A protein surface that mixes acidic loops with nonpolar patches poses a chemical problem: a binder must cover the greasy parts without stranding charged groups away from water or a partner. Here that surface belongs to methylated-DNA--protein-cysteine methyltransferase, a DNA repair protein from Bacillota, and the binder is an 82-residue minibinder with two helices. All structures and binding effects described here are computed rather than measured.

Target sequence: MEPIHKTIDSPVGPLKITADDHGLISIEFSEGEPDEGPGHHIIDETSSQLLEYFKGERKSFNLPLRLEGTPFQKEVWTSLQEIPYGTTASYQEVAEKIRRPKAVRALGQANKANRFPIVIPCHRVIGKNNQLTGYAGKQVDKKAVLLELEKAFCN

Starting binder: SQPLSDEQLNEAQTERKLARLAADIAKLRQLIAGIRQYIRDNRGDGEMVRNHRIVLRAFIRLLRRTIRRFARLQRHLARLRQ

This is the structural model for those sequences.
Amino acid sequence: MEPIHKTIDSPVGPLKITADDHGLISIEFSEGEPDEGPGHHIIDETSSQLLEYFKGERKSFNLPLRLEGTPFQKEVWTSLQEIPYGTTASYQEVAEKIRRPKAVRALGQANKANRFPIVIPCHRVIGKNNQLTGYAGKQVDKKAVLLELEKAFCN
Amino acid sequence: SQPLSDEQLNEAQTERKLARLAADIAKLRQLIAGIRQYIRDNRGDGEMVRNHRIVLRAFIRLLRRTIRRFARLQRHLARLRQ
């Protein structure tokens, strides 16, 4: 099946959701207009869980992710999913947790390669001085909104 | 497999989307009112109020975009009915 797409709006701007018969392929920050999409169970479930997350009703995701990457990348992404809602971890803390304390730069690259922002919570990893790293350019404001949203609804 | 843009919607599709946008606007207004009430009730908790204000601004911007889309789609519907 050819990949299918839907764009939804959110407090962090439009999100383009891409899926196929095998699972969720990506979530992308987009400048596109929201649309109705073609009706697809993975797209619809992803949209529903994202809406619940933004309303503070969902703190973790259950979605069929098409994870494609190196074993190291998958190790990093799995570790990110263990960072609790409403909390943060430094790059060094994540590197130590996966027992690769010397791999902070490579971990940062793996964090940027995350095709599932929000769902795999790369926004919860922060730089040494509470810097919003791992998001580039205009995306820094989006990371801040995600973190503050989680802090606001954590309790 | 490709989603339709707003300009490609027929009359029935446009009416359904307008109904969904109207519901979204109502839900956003309720959420915003709830956040505003929380801020009023918790003025002594400075950190929590600051966090809620950041979230509030993000939802107000989303509400404004949603209202603009609704108005634009209303004009599209009017054109389809001419």

Each trial edits the current lead, the best design so far. Residues belong to the binder unless identified as the target's.

## Trial 1: Arg20Val + Leu62Arg

Arg20, in helix 1, forms a salt bridge with target Glu36, while Leu62, in helix 2, rests against target Asp9, Ser10 and Pro11. Taken together, the edits appear to disfavor predicted binding strongly. No reliable bound arrangement emerges, so the damage cannot be traced to either position.

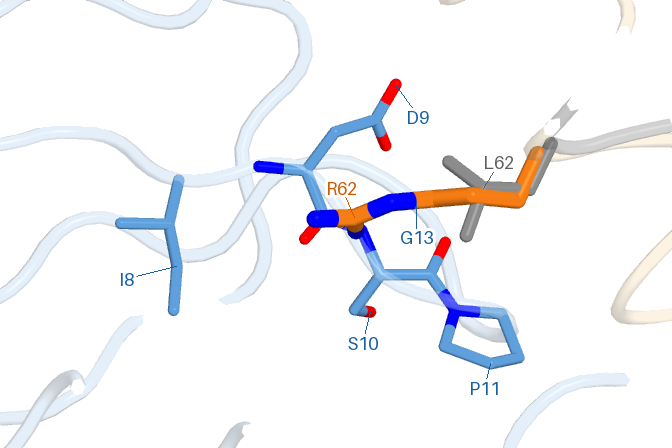
Leu62Arg, laid onto the earlier pose near target Asp9, Ser10 and Pro11, with the old side chain gray, the new one orange and target residues blue. These views use one predicted model apiece and draw its polar contacts as dashes; the description keeps to bonds found in a majority of the models.

## Trial 2: Arg20Tyr + Val55Tyr

Tyrosines replace Arg20, the partner of target Glu36, and Val55, which meets target Glu148 and Leu149 from helix 2. Following these edits, the binder is predicted to bind much more weakly. Its placement is uncertain, but crowding at position 55 and loss of the salt bridge are both plausible causes.

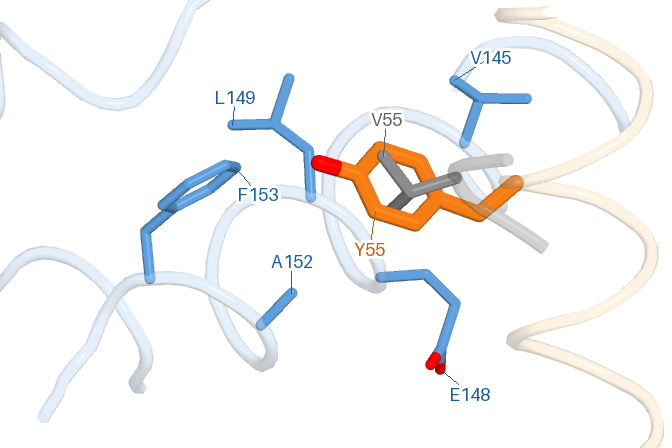
Val55Tyr beside target Val145, Glu148 and Leu149.

## Trial 3: Pro3Ser + Ile54Glu

Pro3, in the N-terminal loop, touches target His5 and Asp35, and Ile54, in helix 2, touches target Glu148. The variant shows poorer predicted binding. Ser3 keeps only target Asp35, while Glu54 brings a negative charge beside target Glu148. Repulsion, reduced packing or both may be responsible.

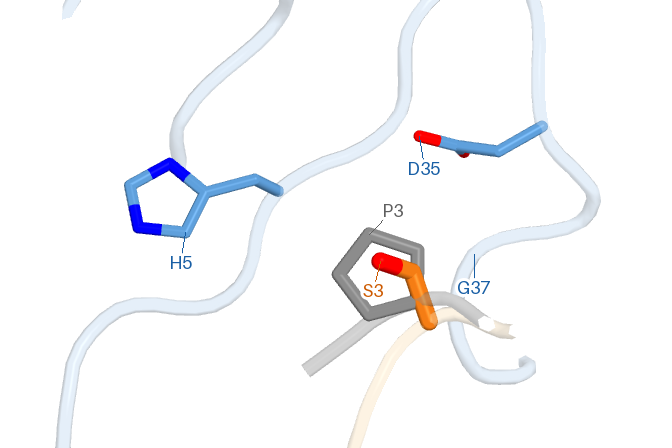
Pro3Ser near target His5, Asp35 and Gly37.

## Trial 4: Asn51Tyr + Ala58Leu

Both side chains grow on helix 2, where Asn51 contacts target Lys151 and Ala58 sits against target Pro11 and Val145. Together, the edits appear highly unfavorable to modelled binding. The variant cannot be placed with confidence, leaving excess bulk as a possible but unconfirmed explanation.

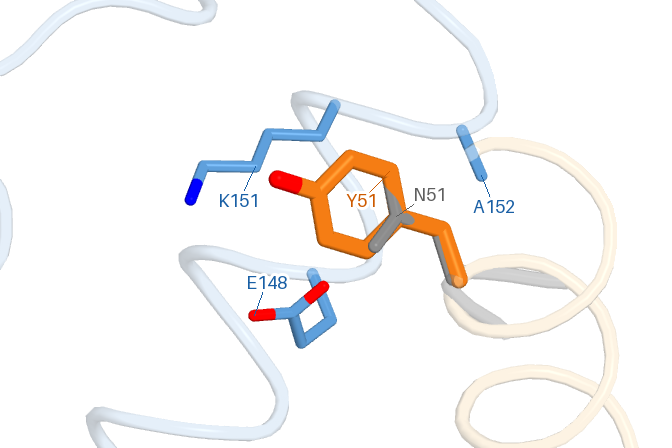
Asn51Tyr, laid onto the earlier pose near target Glu148, Lys151 and Ala152.

## Trial 5: Leu62Glu

An acid replaces the leucine lying across the target loop from Asp9 to Pro11. Following Leu62Glu, the binder is expected to bind far more weakly. Glu62 loses target Pro11 and sits close to the like charge of target Asp9. Since arginine also fares badly here, albeit in a pair, the position probably needs a nonpolar side chain.

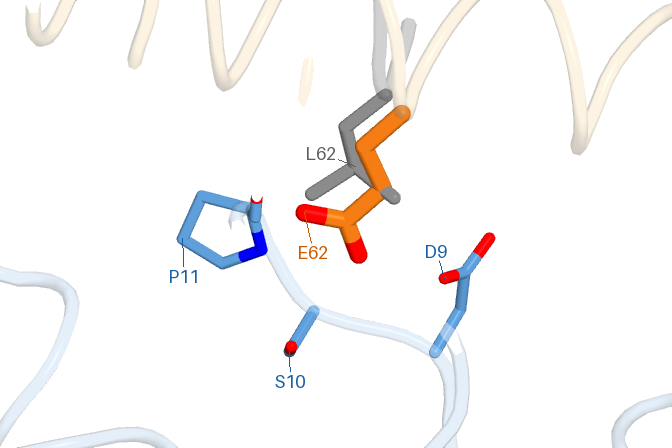
Leu62Glu beside target Asp9, Ser10 and Pro11.

## Trial 6: Lys27Glu

This edit reverses the charge of Lys27, a helix 1 residue with no stable target contact. The Lys27Glu variant shows better predicted binding and becomes the current lead. Glu27 forms a salt bridge with target Lys55, and Asn51 gains a hydrogen bond to target Glu148. The new charge pairing is the likely benefit.

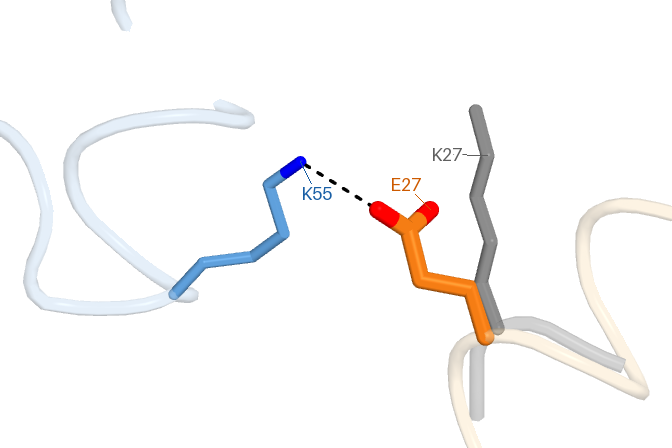
Lys27Glu beside target Lys55.

## Trial 7: Leu4Pro + Val55Gly

Leu4, in the N-terminal loop, grazes target Asp35, whereas Val55 packs against target Glu148 and Leu149. In combination, the edits appear to disfavor computed binding severely. Both new residues make only faint contact, the Asn51 hydrogen bond disappears, and Arg69 loses its salt bridges. Glycine removes packing surface and tends to destabilize helices, making it the likelier culprit, although proline may contribute.

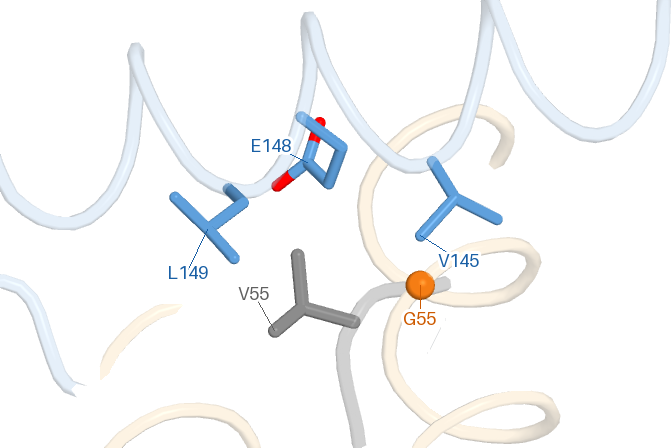
Val55Gly near target Val145, Glu148 and Leu149.

## Trial 8: His52Val + Arg65Asn

On helix 2, His52 touches target Ala152, while Arg65 pairs with target Asp9 and hydrogen-bonds to the backbone of target Ser10. Following these edits, the binder is predicted to bind about as strongly as before, and the current lead stays. Val52 has no lasting contact, and Asn65 only brushes target Asp9. A new backbone hydrogen bond between Leu4 and target Glu36 may compensate, but the contacts do not fully explain the result.

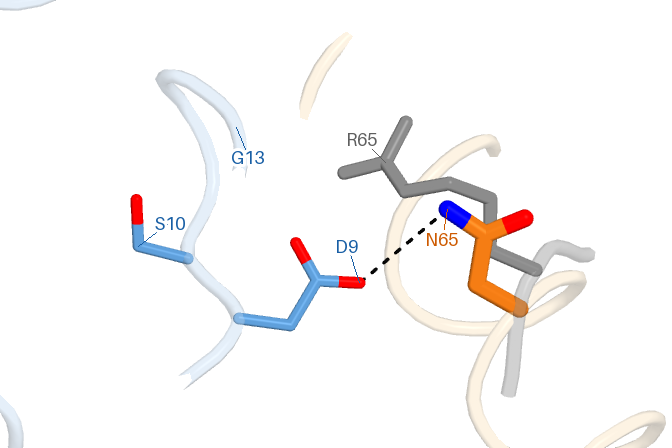
Arg65Asn near target Asp9, Ser10 and Gly13.

## Trial 9: Arg65Lys

This edit preserves the positive charge facing target Asp9 and Ser10. The Arg65Lys variant shows poorer modelled binding. Lys65 keeps the salt bridge but loses the backbone hydrogen bond, and Arg69 loses both its salt bridges. Arginine's broad guanidinium group may organize this region better than lysine's amine, though trial 8 suggests it is not always required.

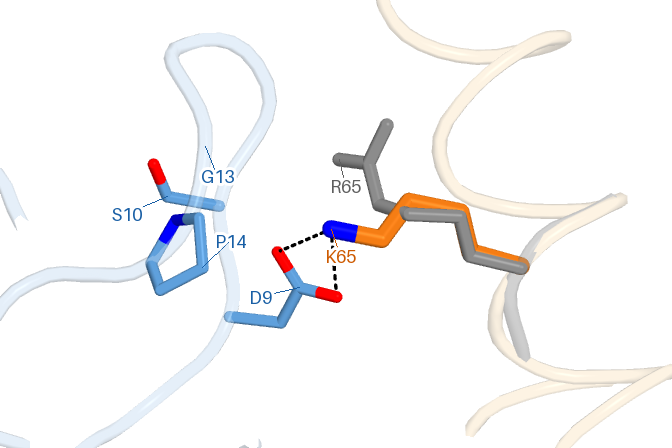
Arg65Lys near target Asp9, Ser10, Gly13 and Pro14.

## Trial 10: Phe59Leu + Arg69Ile

On helix 2, Phe59 contacts target Pro11 and Leu149, while Arg69 lies against target Pro34 and bridges target Asp9 and Glu33. Taken together, the edits appear to disfavor predicted binding. Leu59 retains only target Pro11, and Ile69 only target Pro34. Either the reduced nonpolar contact or the missing charge could account for the decline.

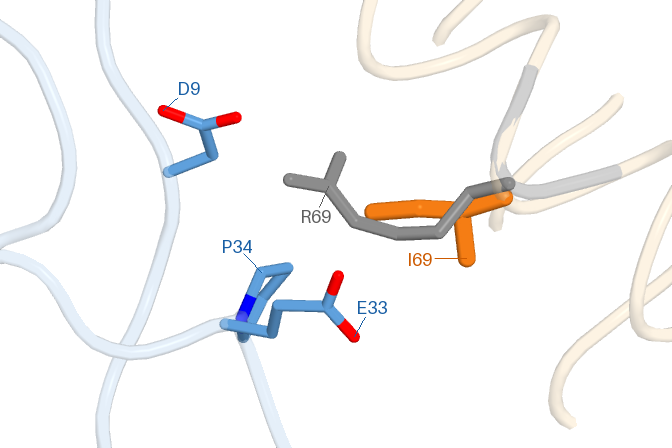
Arg69Ile near target Asp9, Glu33 and Pro34.

## Trial 11: Pro3Ala + Arg65Lys

Pro3 rests on target His5 and Asp35, and Arg65 engages target Asp9 and Ser10. With both replaced, the binder is expected to bind more weakly. Ala3 loses target His5, and Lys65 again lacks the backbone hydrogen bond. Because Arg65Lys is unfavorable alone, this pair says little about alanine.

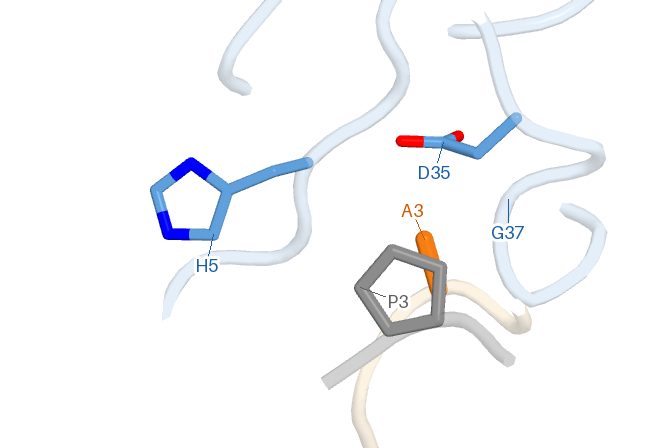
Pro3Ala near target His5, Asp35 and Gly37.

## Trial 12: Ile35Trp + Tyr38Arg

Neither Ile35 nor Tyr38, both in helix 1, touches the target consistently. The variant shows better predicted binding and becomes the current lead, retaining Glu27. Trp35 reaches target Ala152 and Phe153, and Arg38 also lies against that phenylalanine. Ile54 shifts from target Glu148 toward target Ala144. Covering more of this nonpolar helix surface probably helps, although the two edits' contributions cannot be separated.

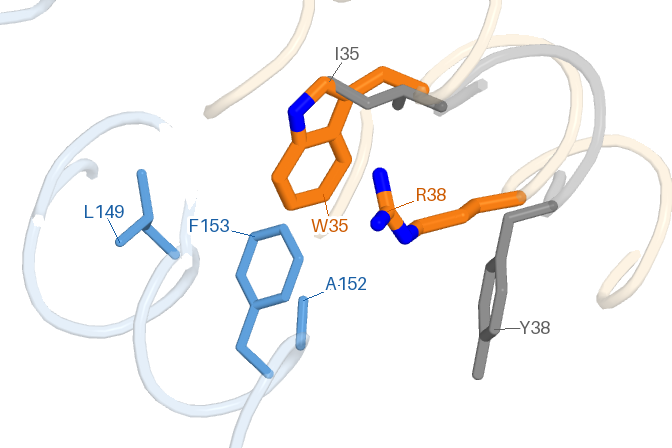
Ile35Trp + Tyr38Arg beside target Leu149, Ala152 and Phe153.

## Trial 13: Pro3Ala + Ala58Asp

In the current lead, Pro3 touches target Asp35, and Ala58 meets target Pro11 and Val145. Jointly, the edits appear to disfavor modelled binding strongly. Ala3 keeps its contact, but Asp58 scarcely reaches either partner, and Ile54 loses its packing. The likelier problem is a carboxylate in nonpolar surroundings, where little can replace its bound water.

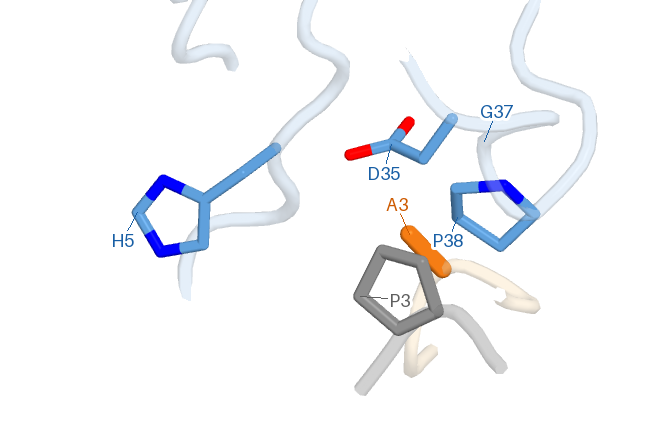
Pro3Ala near target His5, Asp35, Gly37 and Pro38.

## Trial 14: Ala58Met

A long nonpolar side chain replaces the methyl group facing target Pro11 and Val145. Following Ala58Met, the binder is predicted to bind much more weakly. Met58 touches both residues, but Ile54 loses target Ala144 and Val145, and Arg69 loses its bridge to target Asp9. Extra bulk probably wedges the helix away, which would also fit the leucine and aspartate variants.

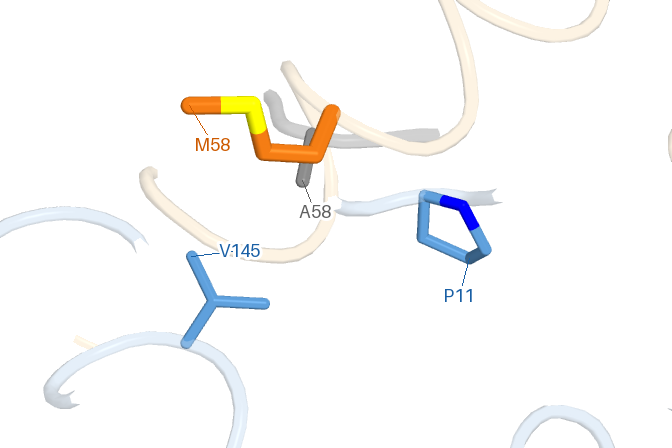
Ala58Met beside target Pro11 and Val145.

## Trial 15: Arg65Met

Methionine keeps much of arginine's length but lacks the group that bonds to target Asp9 and Ser10. The Arg65Met variant shows poorer computed binding. Met65 finds no stable partner, and Asp6 comes near the like charge of target Glu33. This position seems to prefer hydrogen-bonding groups of suitable geometry over length alone.

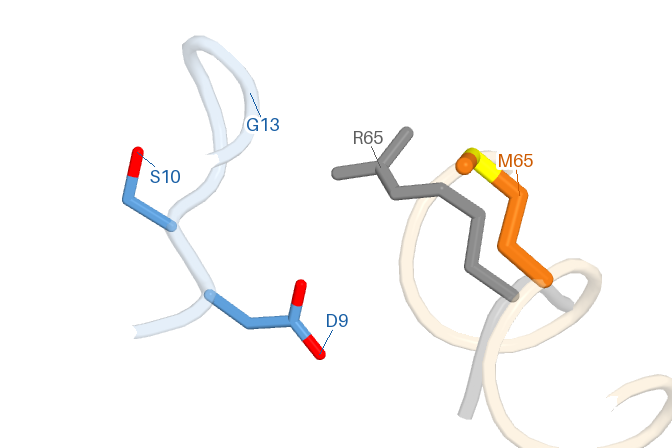
Arg65Met near target Asp9, Ser10 and Gly13.

## Trial 16: Ile54Ala + Arg65Met

Ile54 now packs against target Ala144 and Val145, while Arg65 holds target Asp9 and Ser10. Together, the edits appear to weaken predicted binding greatly. Both replacements make only glancing contact, Val55 loses target Leu149, and the Arg69 salt bridges break. The drop exceeds that for Arg65Met alone, suggesting that isoleucine's bulk helps seat helix 2.

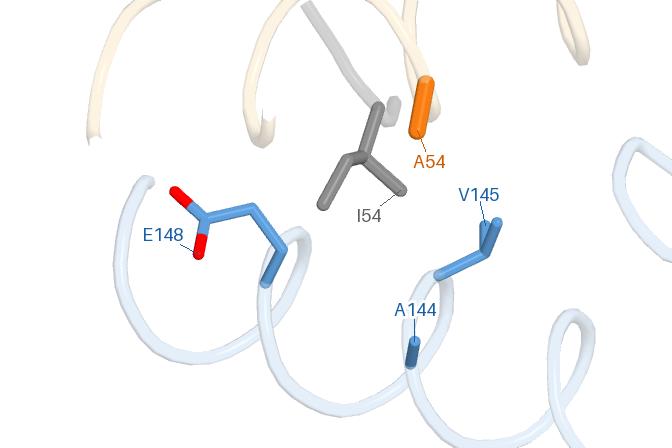
Ile54Ala near target Ala144, Val145 and Glu148.

## Trial 17: Lys17Val + Asn51Gly

Lys17, in helix 1, skims target Pro34 and Glu36, and Asn51 hydrogen-bonds to target Glu148. Following these edits, the binder is predicted to bind more strongly and becomes the current lead. Val17 packs against target Glu36, which also gains a backbone hydrogen bond with Leu4 and a salt bridge with Arg69. However, Gly51 hardly touches the target, and Arg69 gives up its earlier bridges. Closer engagement of target Glu36 may outweigh these losses, but neither edit can be credited alone.

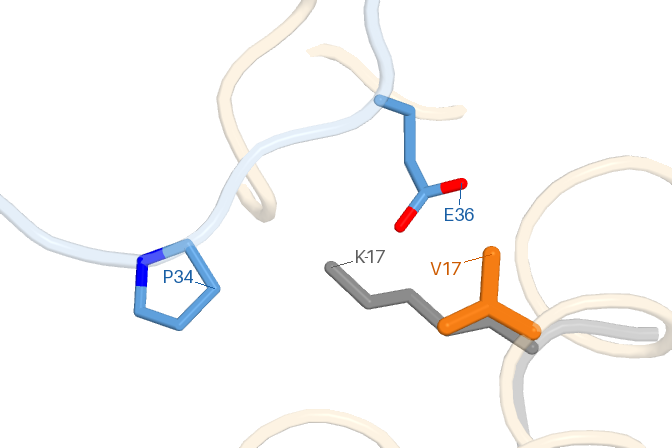
Lys17Val beside target Pro34 and Glu36.

## Trial 18: Gln2Tyr + Leu4Lys

In the N-terminal loop, Gln2 lightly touches target His5 and Pro38, and Leu4 hydrogen-bonds to target Glu36. The variant shows essentially unchanged predicted binding and is not carried forward. Tyr2 lies against target Gly37 and Pro38 without evident gain. Lys4 preserves the hydrogen bond, presumably because only backbone atoms are involved.

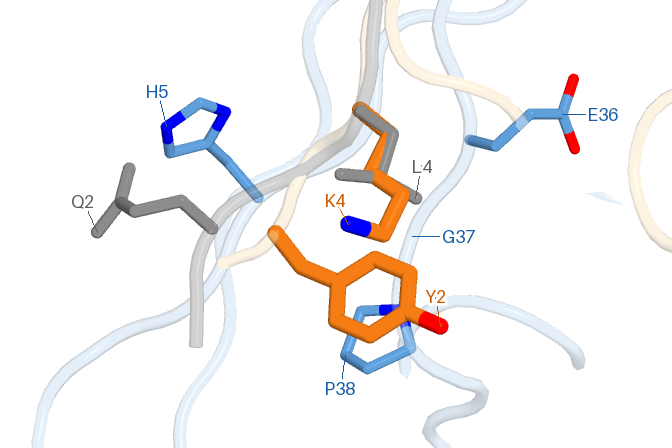
Gln2Tyr + Leu4Lys near target His5, Glu36, Gly37 and Pro38.

## The design and its interface

The best design overall carries Lys17Val + Lys27Glu + Ile35Trp + Tyr38Arg + Asn51Gly. Its interface is modelled with confidence, and its predicted binding is far better than that of the start.

Final binder: SQPLSDEQLNEAQTERVLARLAADIAELRQLIAGWRQRIRDNRGDGEMVRGHRIVLRAFIRLLRRTIRRFARLQRHLARLRQ

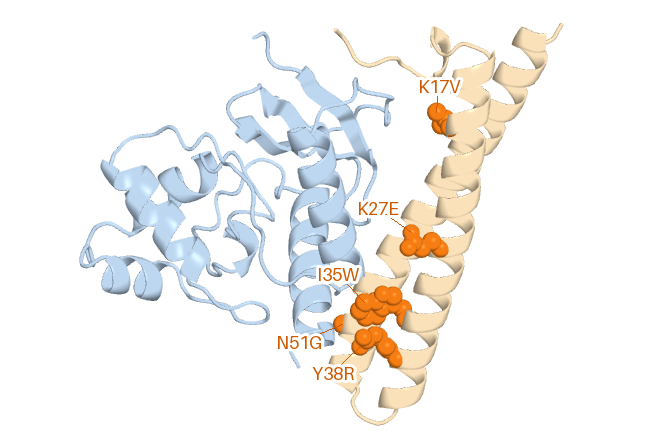
The whole final complex, with the target pale blue, the binder pale orange and side chains that differ from the start as orange spheres.

The predictions favor a closely fitted nonpolar face on helix 2: Ile54 and Val55 against the target helix spanning Ala144 to Leu149, a small Ala58 against target Pro11 and Val145, and Phe59 and Leu62 over target Pro11. Beside this face, they favor Arg65 at target Asp9 and Ser10, with Arg20, Arg69 and the untested Arg72 facing target Glu33 and Glu36.

On helix 1, they favor an acid at position 27 opposite target Lys55, and the Trp35 and Arg38 pair over target Ala152 and Phe153. Val17 at target Glu36 is supported only in company with Gly51. The changes to avoid, on this computed evidence, are bulk at position 58, charge at 54, 58 or 62, shrinking 54, drastic size changes at 55, and lysine or methionine at 65.